# A helical minibinder against a phage tape measure domain

The target is a bacteriophage tail tape measure C-terminal domain-containing protein from Alphaproteobacteria.

Target sequence: MTITPINVPDLINQIKTQATAILGQNIETAQGFSQQQLAAMAQQAETIAGGIASGEIRPSLQQFFLDQLKQSAQNFVRVLVGLSLVTAEQLWNGVVGTLWGALSGATGLHFTPPAWGQ

Starting binder sequence: MSKFEIAKAIANDDEPSVDEYLKAYRILIKILPKAEDDGDDDDTKEFIAEIKELINQILSKINKKFQ

Co-folded model of the target and the binder:
């Protein structure tokens, strides 16, 4: 098992690349997109992973922080204007897949990405 | 002023930047296990609940900047 700490710039770029592929356009030009919002969400993920790995976030509290990260991802998708329901779900799966994958890689634990609407 | 009081002041303020909110968020995460180690009495449970609420307030205020 390989532990891969979260690199915030790399995580941001991974999300942008996936979002751009899903949207069929550069995510940075999408109406509602905020670079600062994406960066804050990536920082949140890095902070949670660091806290889990250090033991500062104990197992009994992990779900509290994962629920908060889920809310941040929901807000990121919901502020984008003009997405079809299908495209919004595809974007959700890309974003949370990347975030939860990064959490799992940084902690050595398995975190299942939440489904859209859960 | 203690680190807790600084983080609480930030959580209750609408003016901080996203970076300042994230710093307060990290402070509160570090305090949370120390509070849990103090016991399971009602005062400790109330303090943990307050920390969780401040964390929720910080996230809410960060997200509000992007509405």
């Amino acid at each position: 098992m390989t532990i891969t700490p979260i690199n915030v710039p790399d995580l941001i770029n991974q999300i942008k690349t996936q979002a751009t592929a899903i949207l069929g356009q550069n995510i940075e030009t999408a109406q509602g997109f905020s670079q600062q919002q994406l960066a804050a969400m990536a920082q949140q993920a890095e902070t949670i992973a660091g806290g889990i790995a250090s033991g500062e976030i104990r197992p009994s509290l992990q779900q509290f922080f994962l629920d908060q990260l889920k809310q941040s991802a929901q807000n990121f998708v919901r502020v984008l204007v003009g997405l079809s329901l299908v495209t919004a779900e595809q974007l959700w799966n890309g974003v949370v897949g990347t975030l939860w994958g990064a959490l799992s890689g940084a902690t050595g634990l398995h975190f299942t990405p939440p489904a859209w609407g859960q | 002023m203690s680190k807790f009081e600084i983080a609480k002041a930030i959580a209750n303020d609408d003016e901080p930047s996203v970076d300042e909110y994230l710093k307060a968020y990290r402070i509160l995460i570090k305090i949370l296990p120390k509070a849990e180690d103090d016991g399971d009495d009602d005062d400790t449970k109330e303090f943990i609940a307050e920390i969780k609420e401040l964390i929720n307030q910080i996230l809410s205020k960060i997200n509000k900047k992007f509405q």

Every structure and effect described here comes from computational prediction rather than measurement.

## The second helix and the surface it faces

The first mutant carries Pro33Gly, and predicted affinity for the target improves greatly. In the binder's second helix, Pro33 rests against Glu56 of a target loop, whereas glycine only grazes Glu56 and nearby Arg58. Binder Lys52 also gains contact with target Leu61. Removing the rigid proline ring may let the helix settle more comfortably beside the loop. This mutant becomes the template, the design on which further edits are made.

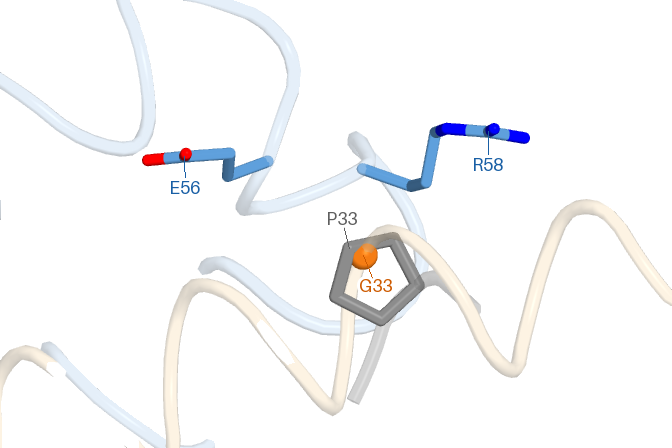
Pro33Gly beside target Glu56 and Arg58, with the old side chain in gray, the new one in orange and target residues in blue. Each close-up shows one of several predicted models, with close polar atoms joined by dashes; some don't hold up in repeat predictions, and the text doesn't count them.

Asp37Phe renders the binder less sticky toward the target in the prediction. Binder Asp37 forms a salt bridge with target Arg58, while phenylalanine simply lies against it. An aromatic ring can pair well with arginine, but here it seems a poor substitute for an opposite charge. The template keeps aspartate.

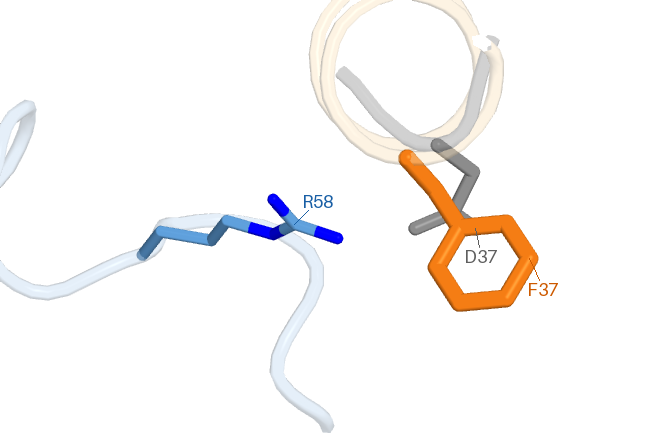
Asp37Phe with target Arg58.

The next edit is Leu22Met, and the outcome for modelled binding is a decline. Leu22, earlier in the same helix, touches target Ala40 and Gln43, but methionine reaches only Gln43. Both side chains are hydrophobic, so shape is the likely difference, with branched leucine better covering the small alanine. Leucine stays.

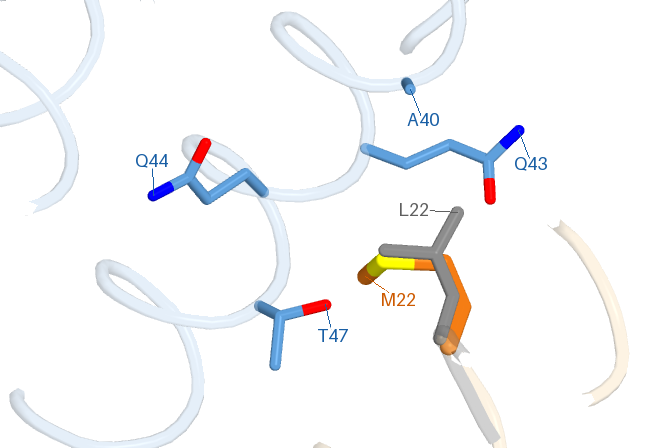
Leu22Met with target Ala40, Gln43, Gln44 and Thr47.

The Leu32Trp form of the binder is predicted to grip the target less tightly. Binder Leu32 sits against the hydrophobic target residues Leu61 and Phe65. Tryptophan keeps both and adds Phe64, although binder Lys52 loses Leu61. The large ring may crowd this patch even as it touches more of it, and the edit is dropped.

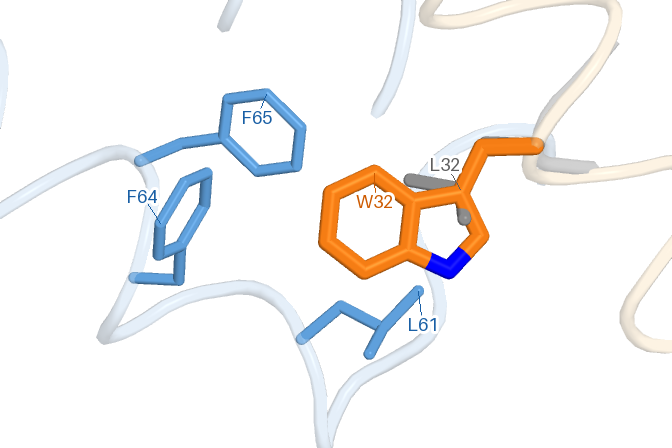
Leu32Trp with target Leu61, Phe64 and Phe65.

With Gly33Val, computed affinity worsens sharply. Where glycine hardly meets the target loop, valine presses on Glu56 and Ile57. Binder Asn63 gains target Asn75, but binder Glu36, Lys52 and Ile55 lose target Arg58, Leu61 and Phe65, respectively. Like proline, valine is bulky close to the backbone, which may disturb how the helices sit on the target. Glycine remains.

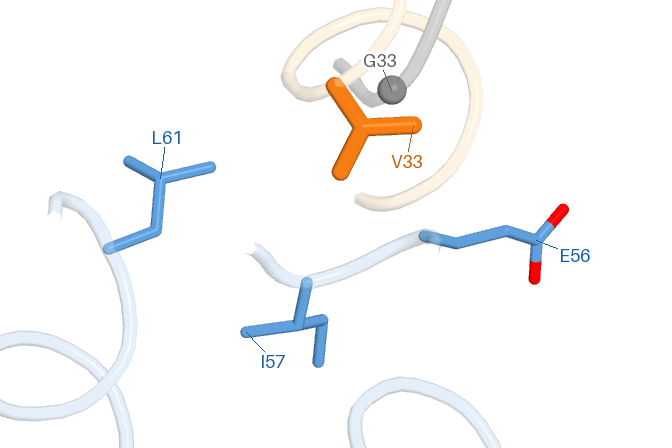
Gly33Val with target Glu56, Ile57 and Leu61.

Leu32Ile leaves the modelled binder about as sticky as the template. Isoleucine holds target Leu61 but gives up Phe65. Binder Glu36 gains a hydrogen bond to target Ser60, while binder Lys52 loses Leu61. An aliphatic side chain of leucine's size appears acceptable here even with altered contacts, but with no clear gain the template is unchanged.

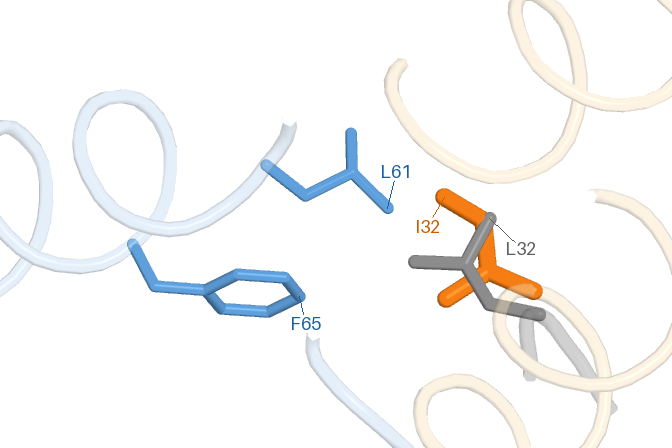
Leu32Ile with target Leu61 and Phe65.

## The end of the third helix

The binder next receives Phe66Leu, and the result is a steep decline in predicted binding. Near the end of its third helix, Phe66 lies on target Gln36 and Gln37, and so does leucine. The losses appear elsewhere: binder Val18, Leu22 and Glu36 part from target Gln36, Ala40 and Arg58, respectively. The broad ring may therefore help seat the neighbouring helix, and it is retained.

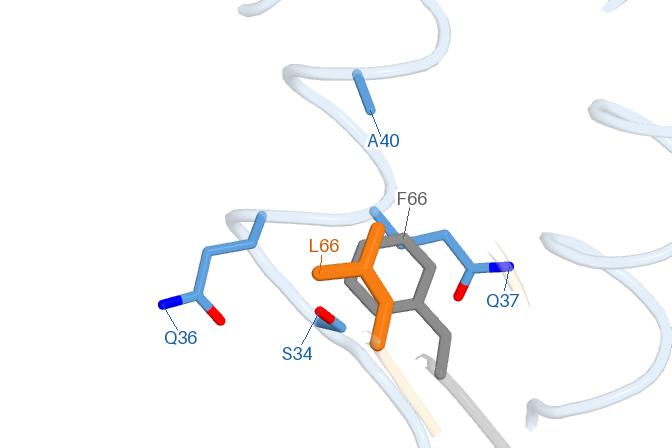
Phe66Leu with target Ser34, Gln36, Gln37 and Ala40.

The Ile62Leu mutant is expected to hold the target less tightly. Binder Ile62 only brushes target Ala40, and leucine makes no lasting contact. Binder Leu59 gains target Gln71 and binder Asn63 gains packing and a backbone hydrogen bond with target Asn75, while binder Lys52 loses Leu61. These mixed changes do not readily explain the decline. Isoleucine stays.

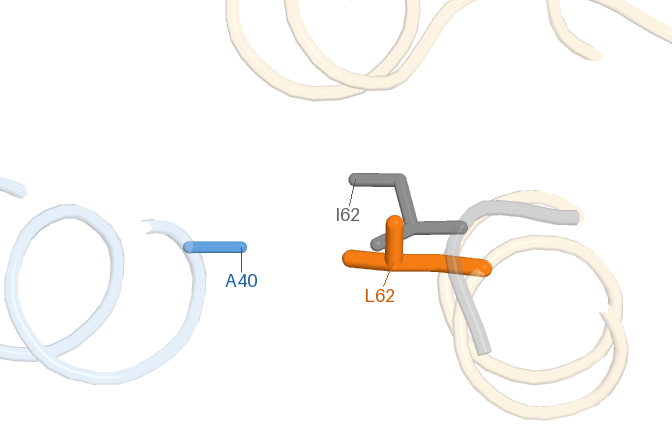
Ile62Leu with target Ala40.

## Along the binding face of the second helix

For Leu32Tyr, predicted affinity falls markedly. Tyrosine keeps target Leu61 but trades Phe65 for Glu56, and binder Glu36 loses its contact with Leu61. Losing Phe65 is unlikely to be the whole cause, since isoleucine does so without penalty. Together with tryptophan, this suggests that large aromatic rings fit poorly at position 32, which remains leucine.

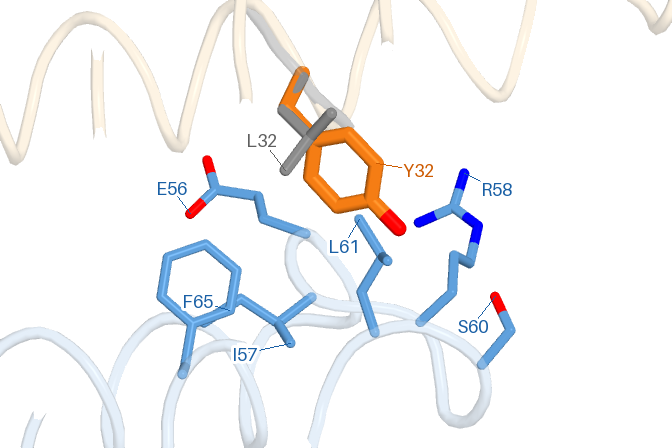
Leu32Tyr with target Glu56, Ile57, Arg58, Ser60, Leu61 and Phe65.

Arg26Ser makes the binder far less sticky in the model. Binder Arg26 leans on target Thr47, which the short serine scarcely reaches. Binder Leu22 and Lys52 also lose target Ala40 and Leu61, and new contacts with target Ser60, Gln71 and Asn75 do not compensate. Arginine's length probably matters, as even a charged side chain can supply packing surface. It stays in the template.

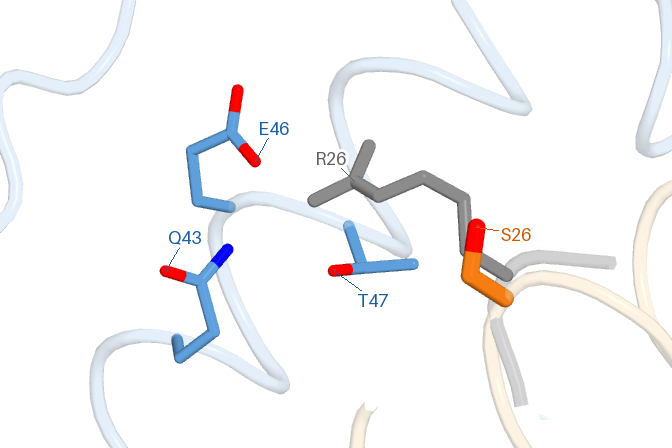
Arg26Ser with target Gln43, Glu46 and Thr47.

Another mutant introduces Val18Ser, and modelled binding suffers a large decline. Binder Val18 nestles against target Gln36, whereas serine finds no stable partner. Further along the helix, Leu22, Arg26 and Glu36 lose target Ala40, Thr47 and Arg58, although binder Asn63 gains target Asn75. The small hydrophobic valine seems to anchor this end of the helix, and it is kept.

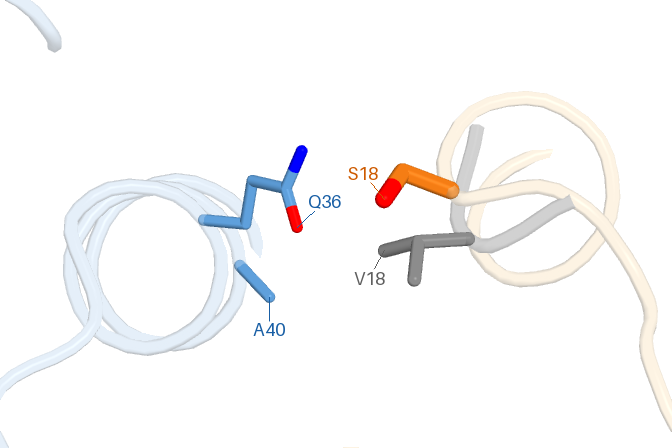
Val18Ser with target Gln36 and Ala40.

The Tyr25Met form has a weaker predicted grip. Binder Tyr25 spans target Gln44, Thr47 and Phe65, but methionine retains only Thr47. Nearby packing rearranges, with binder Val18 and Phe66 taking over target Ala40 from Leu22, and Val18 leaving target Gln36. A slender chain apparently cannot cover the mixed polar and aromatic surface that the ring does, so tyrosine stays.

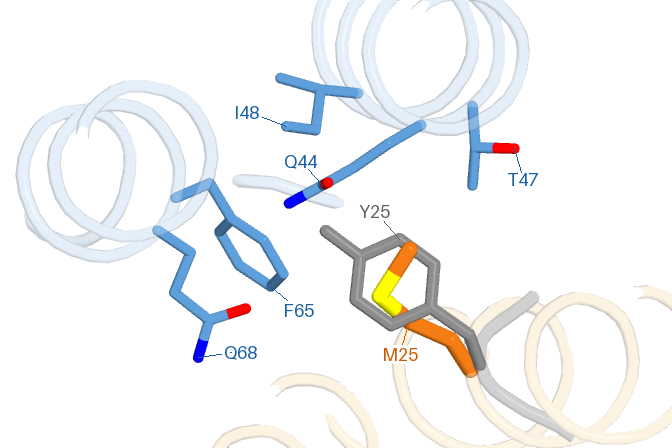
Tyr25Met with target Gln44, Thr47, Ile48, Phe65 and Gln68.

With Gly33Arg, computed affinity is roughly maintained. Unlike glycine, arginine lies along target Glu56 and Arg58 and hydrogen-bonds to the backbone of target Gly55, at the price of bringing its positive charge near Arg58. Elsewhere the binder gains contacts with target Asn75 and Ser34, while its Ile29 and Glu36 lose target Ile57 and Leu61. Gains and losses may cancel. Position 33 evidently accepts a long side chain, perhaps because this one is slim near the backbone, but the template keeps glycine.

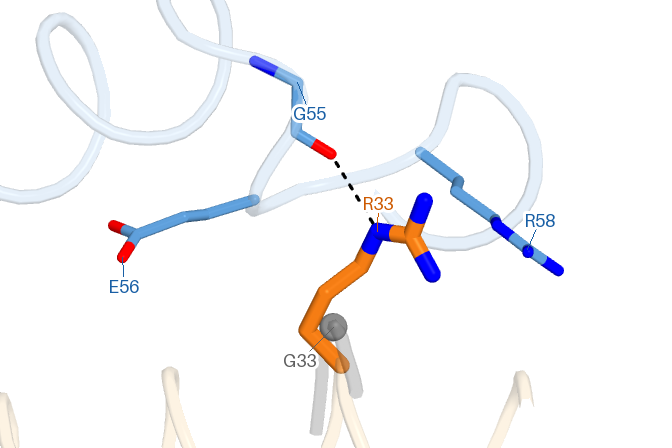
Gly33Arg with target Gly55, Glu56 and Arg58.

## The third helix and the target's phenylalanine patch

Asn56Lys renders the binder stickier toward the target, according to the prediction. Binder Asn56 touches target Phe64 and hydrogen-bonds to Gln68, and lysine keeps only the Phe64 contact. Binder Asn63 gains target Asn75, but this also happens in weaker mutants, so the contacts leave the improvement unexplained. Lysine's long hydrocarbon stem may suit the aromatic ring, and it generally favors helices more than asparagine does. This mutant, carrying Pro33Gly/Asn56Lys, becomes the template.

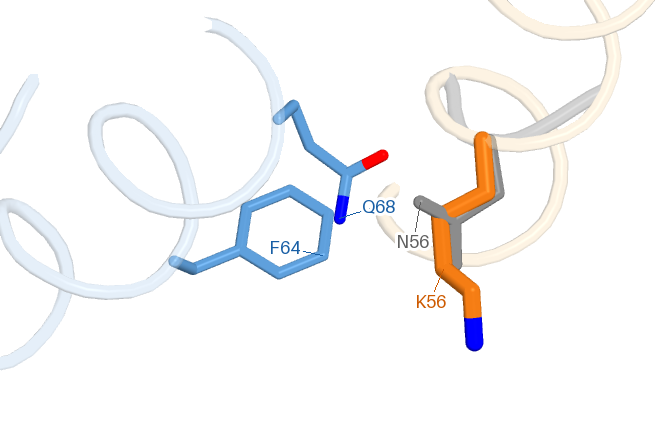
Asn56Lys with target Phe64 and Gln68.

Ile55Val is made on the new template, and predicted binding declines. Binder Ile55 reaches both target Phe64 and Phe65, whereas valine, a carbon shorter, reaches only Phe64. Binder Phe66 picks up target Ser34, but this apparently fails to make up for thinner hydrophobic packing. Isoleucine is retained.

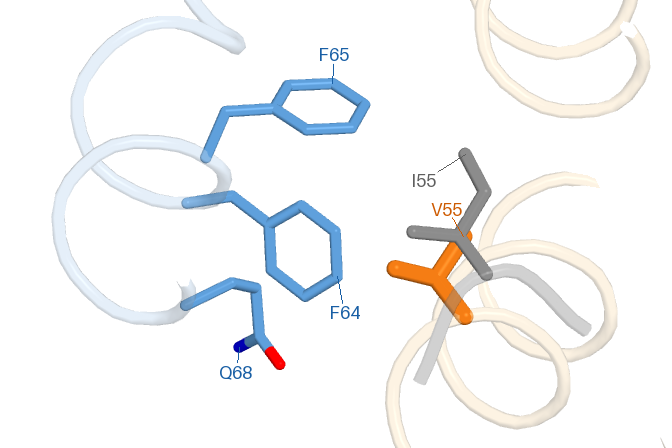
Ile55Val with target Phe64, Phe65 and Gln68.

The Asn63Gln form is predicted to grip about as tightly as the template. Binder Asn63 rests on target Asn75, while the longer glutamine hydrogen-bonds to both Asn75 and Gln37. Such bonds may yield little net benefit because these polar groups could otherwise bond with water. The edit is not carried forward.

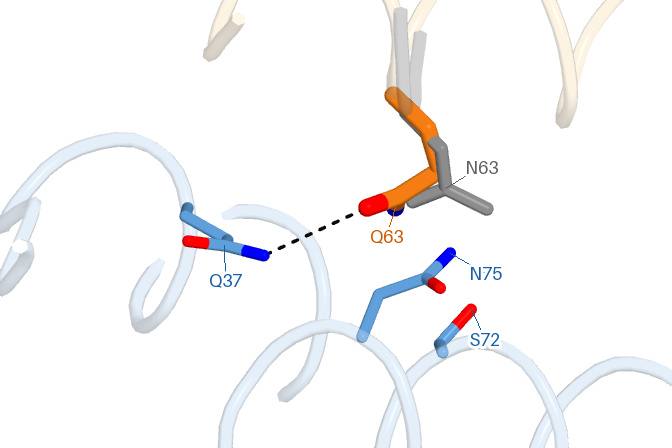
Asn63Gln with target Gln37, Ser72 and Asn75.

For Tyr25Arg, computed affinity worsens. Arginine keeps tyrosine's contact with target Phe65 but loses Gln44 and Thr47. Binder Arg26 and Leu59 also lose Thr47 and Gln44, respectively, despite new contacts with target Gln71 and Ser34. As with methionine, a flexible chain preserves only part of the ring's footprint, which likely accounts for the decline. Tyrosine stays.

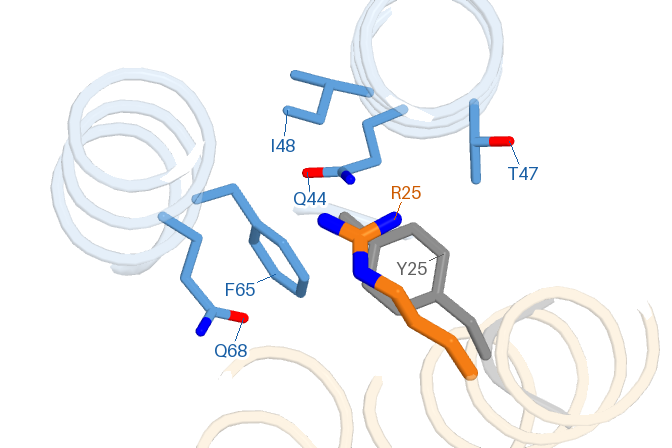
Tyr25Arg with target Gln44, Thr47, Ile48, Phe65 and Gln68.

## What the target asks of a binder

The best design overall is Pro33Gly/Asn56Lys. It has a confidently modelled interface and is predicted to bind far better than the starting design.

Final binder sequence: MSKFEIAKAIANDDEPSVDEYLKAYRILIKILGKAEDDGDDDDTKEFIAEIKELIKQILSKINKKFQ

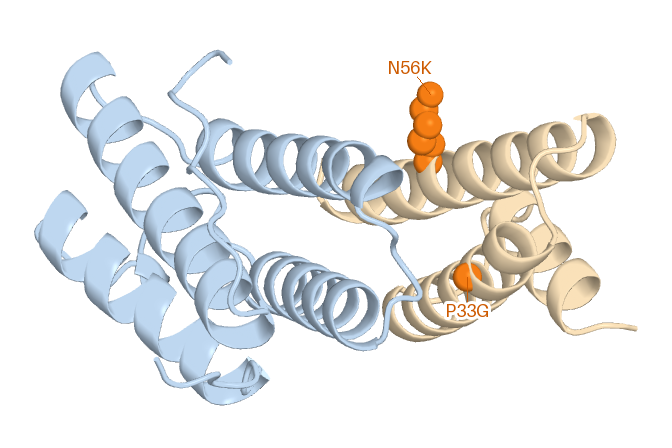
The whole final complex, with the target in pale blue, the binder in pale orange and the side chains that differ from the start as orange spheres.

The predictions favor close aliphatic packing around target Leu61, Phe64 and Phe65. On the binder, this means leucine or isoleucine at 32, isoleucine rather than valine at 55, and lysine rather than asparagine at 56. Binder Ile29, Lys52 and Leu59 also contribute contacts, though no mutant tests them directly.

Along the target helix from Gln36 to Thr47, the predictions favor binder side chains with the shape and reach to cover a largely polar surface: valine at 18, leucine at 22, tyrosine at 25, arginine at 26 and phenylalanine at 66, with isoleucine at 62 on the fringe. Beside the target loop, they favor aspartate at 37 to pair with Arg58, and glycine at 33, where arginine is also tolerated. Either asparagine or glutamine serves at 63.

The choices to avoid, by these predictions, are proline or valine at 33, large aromatic rings at 32, serine at 18 or 26, and loss of the rings at 25 or 66 or the negative charge at 37. Extra contacts and hydrogen bonds do not by themselves raise modelled affinity, so each edit is best judged by how the whole interface fits afterward.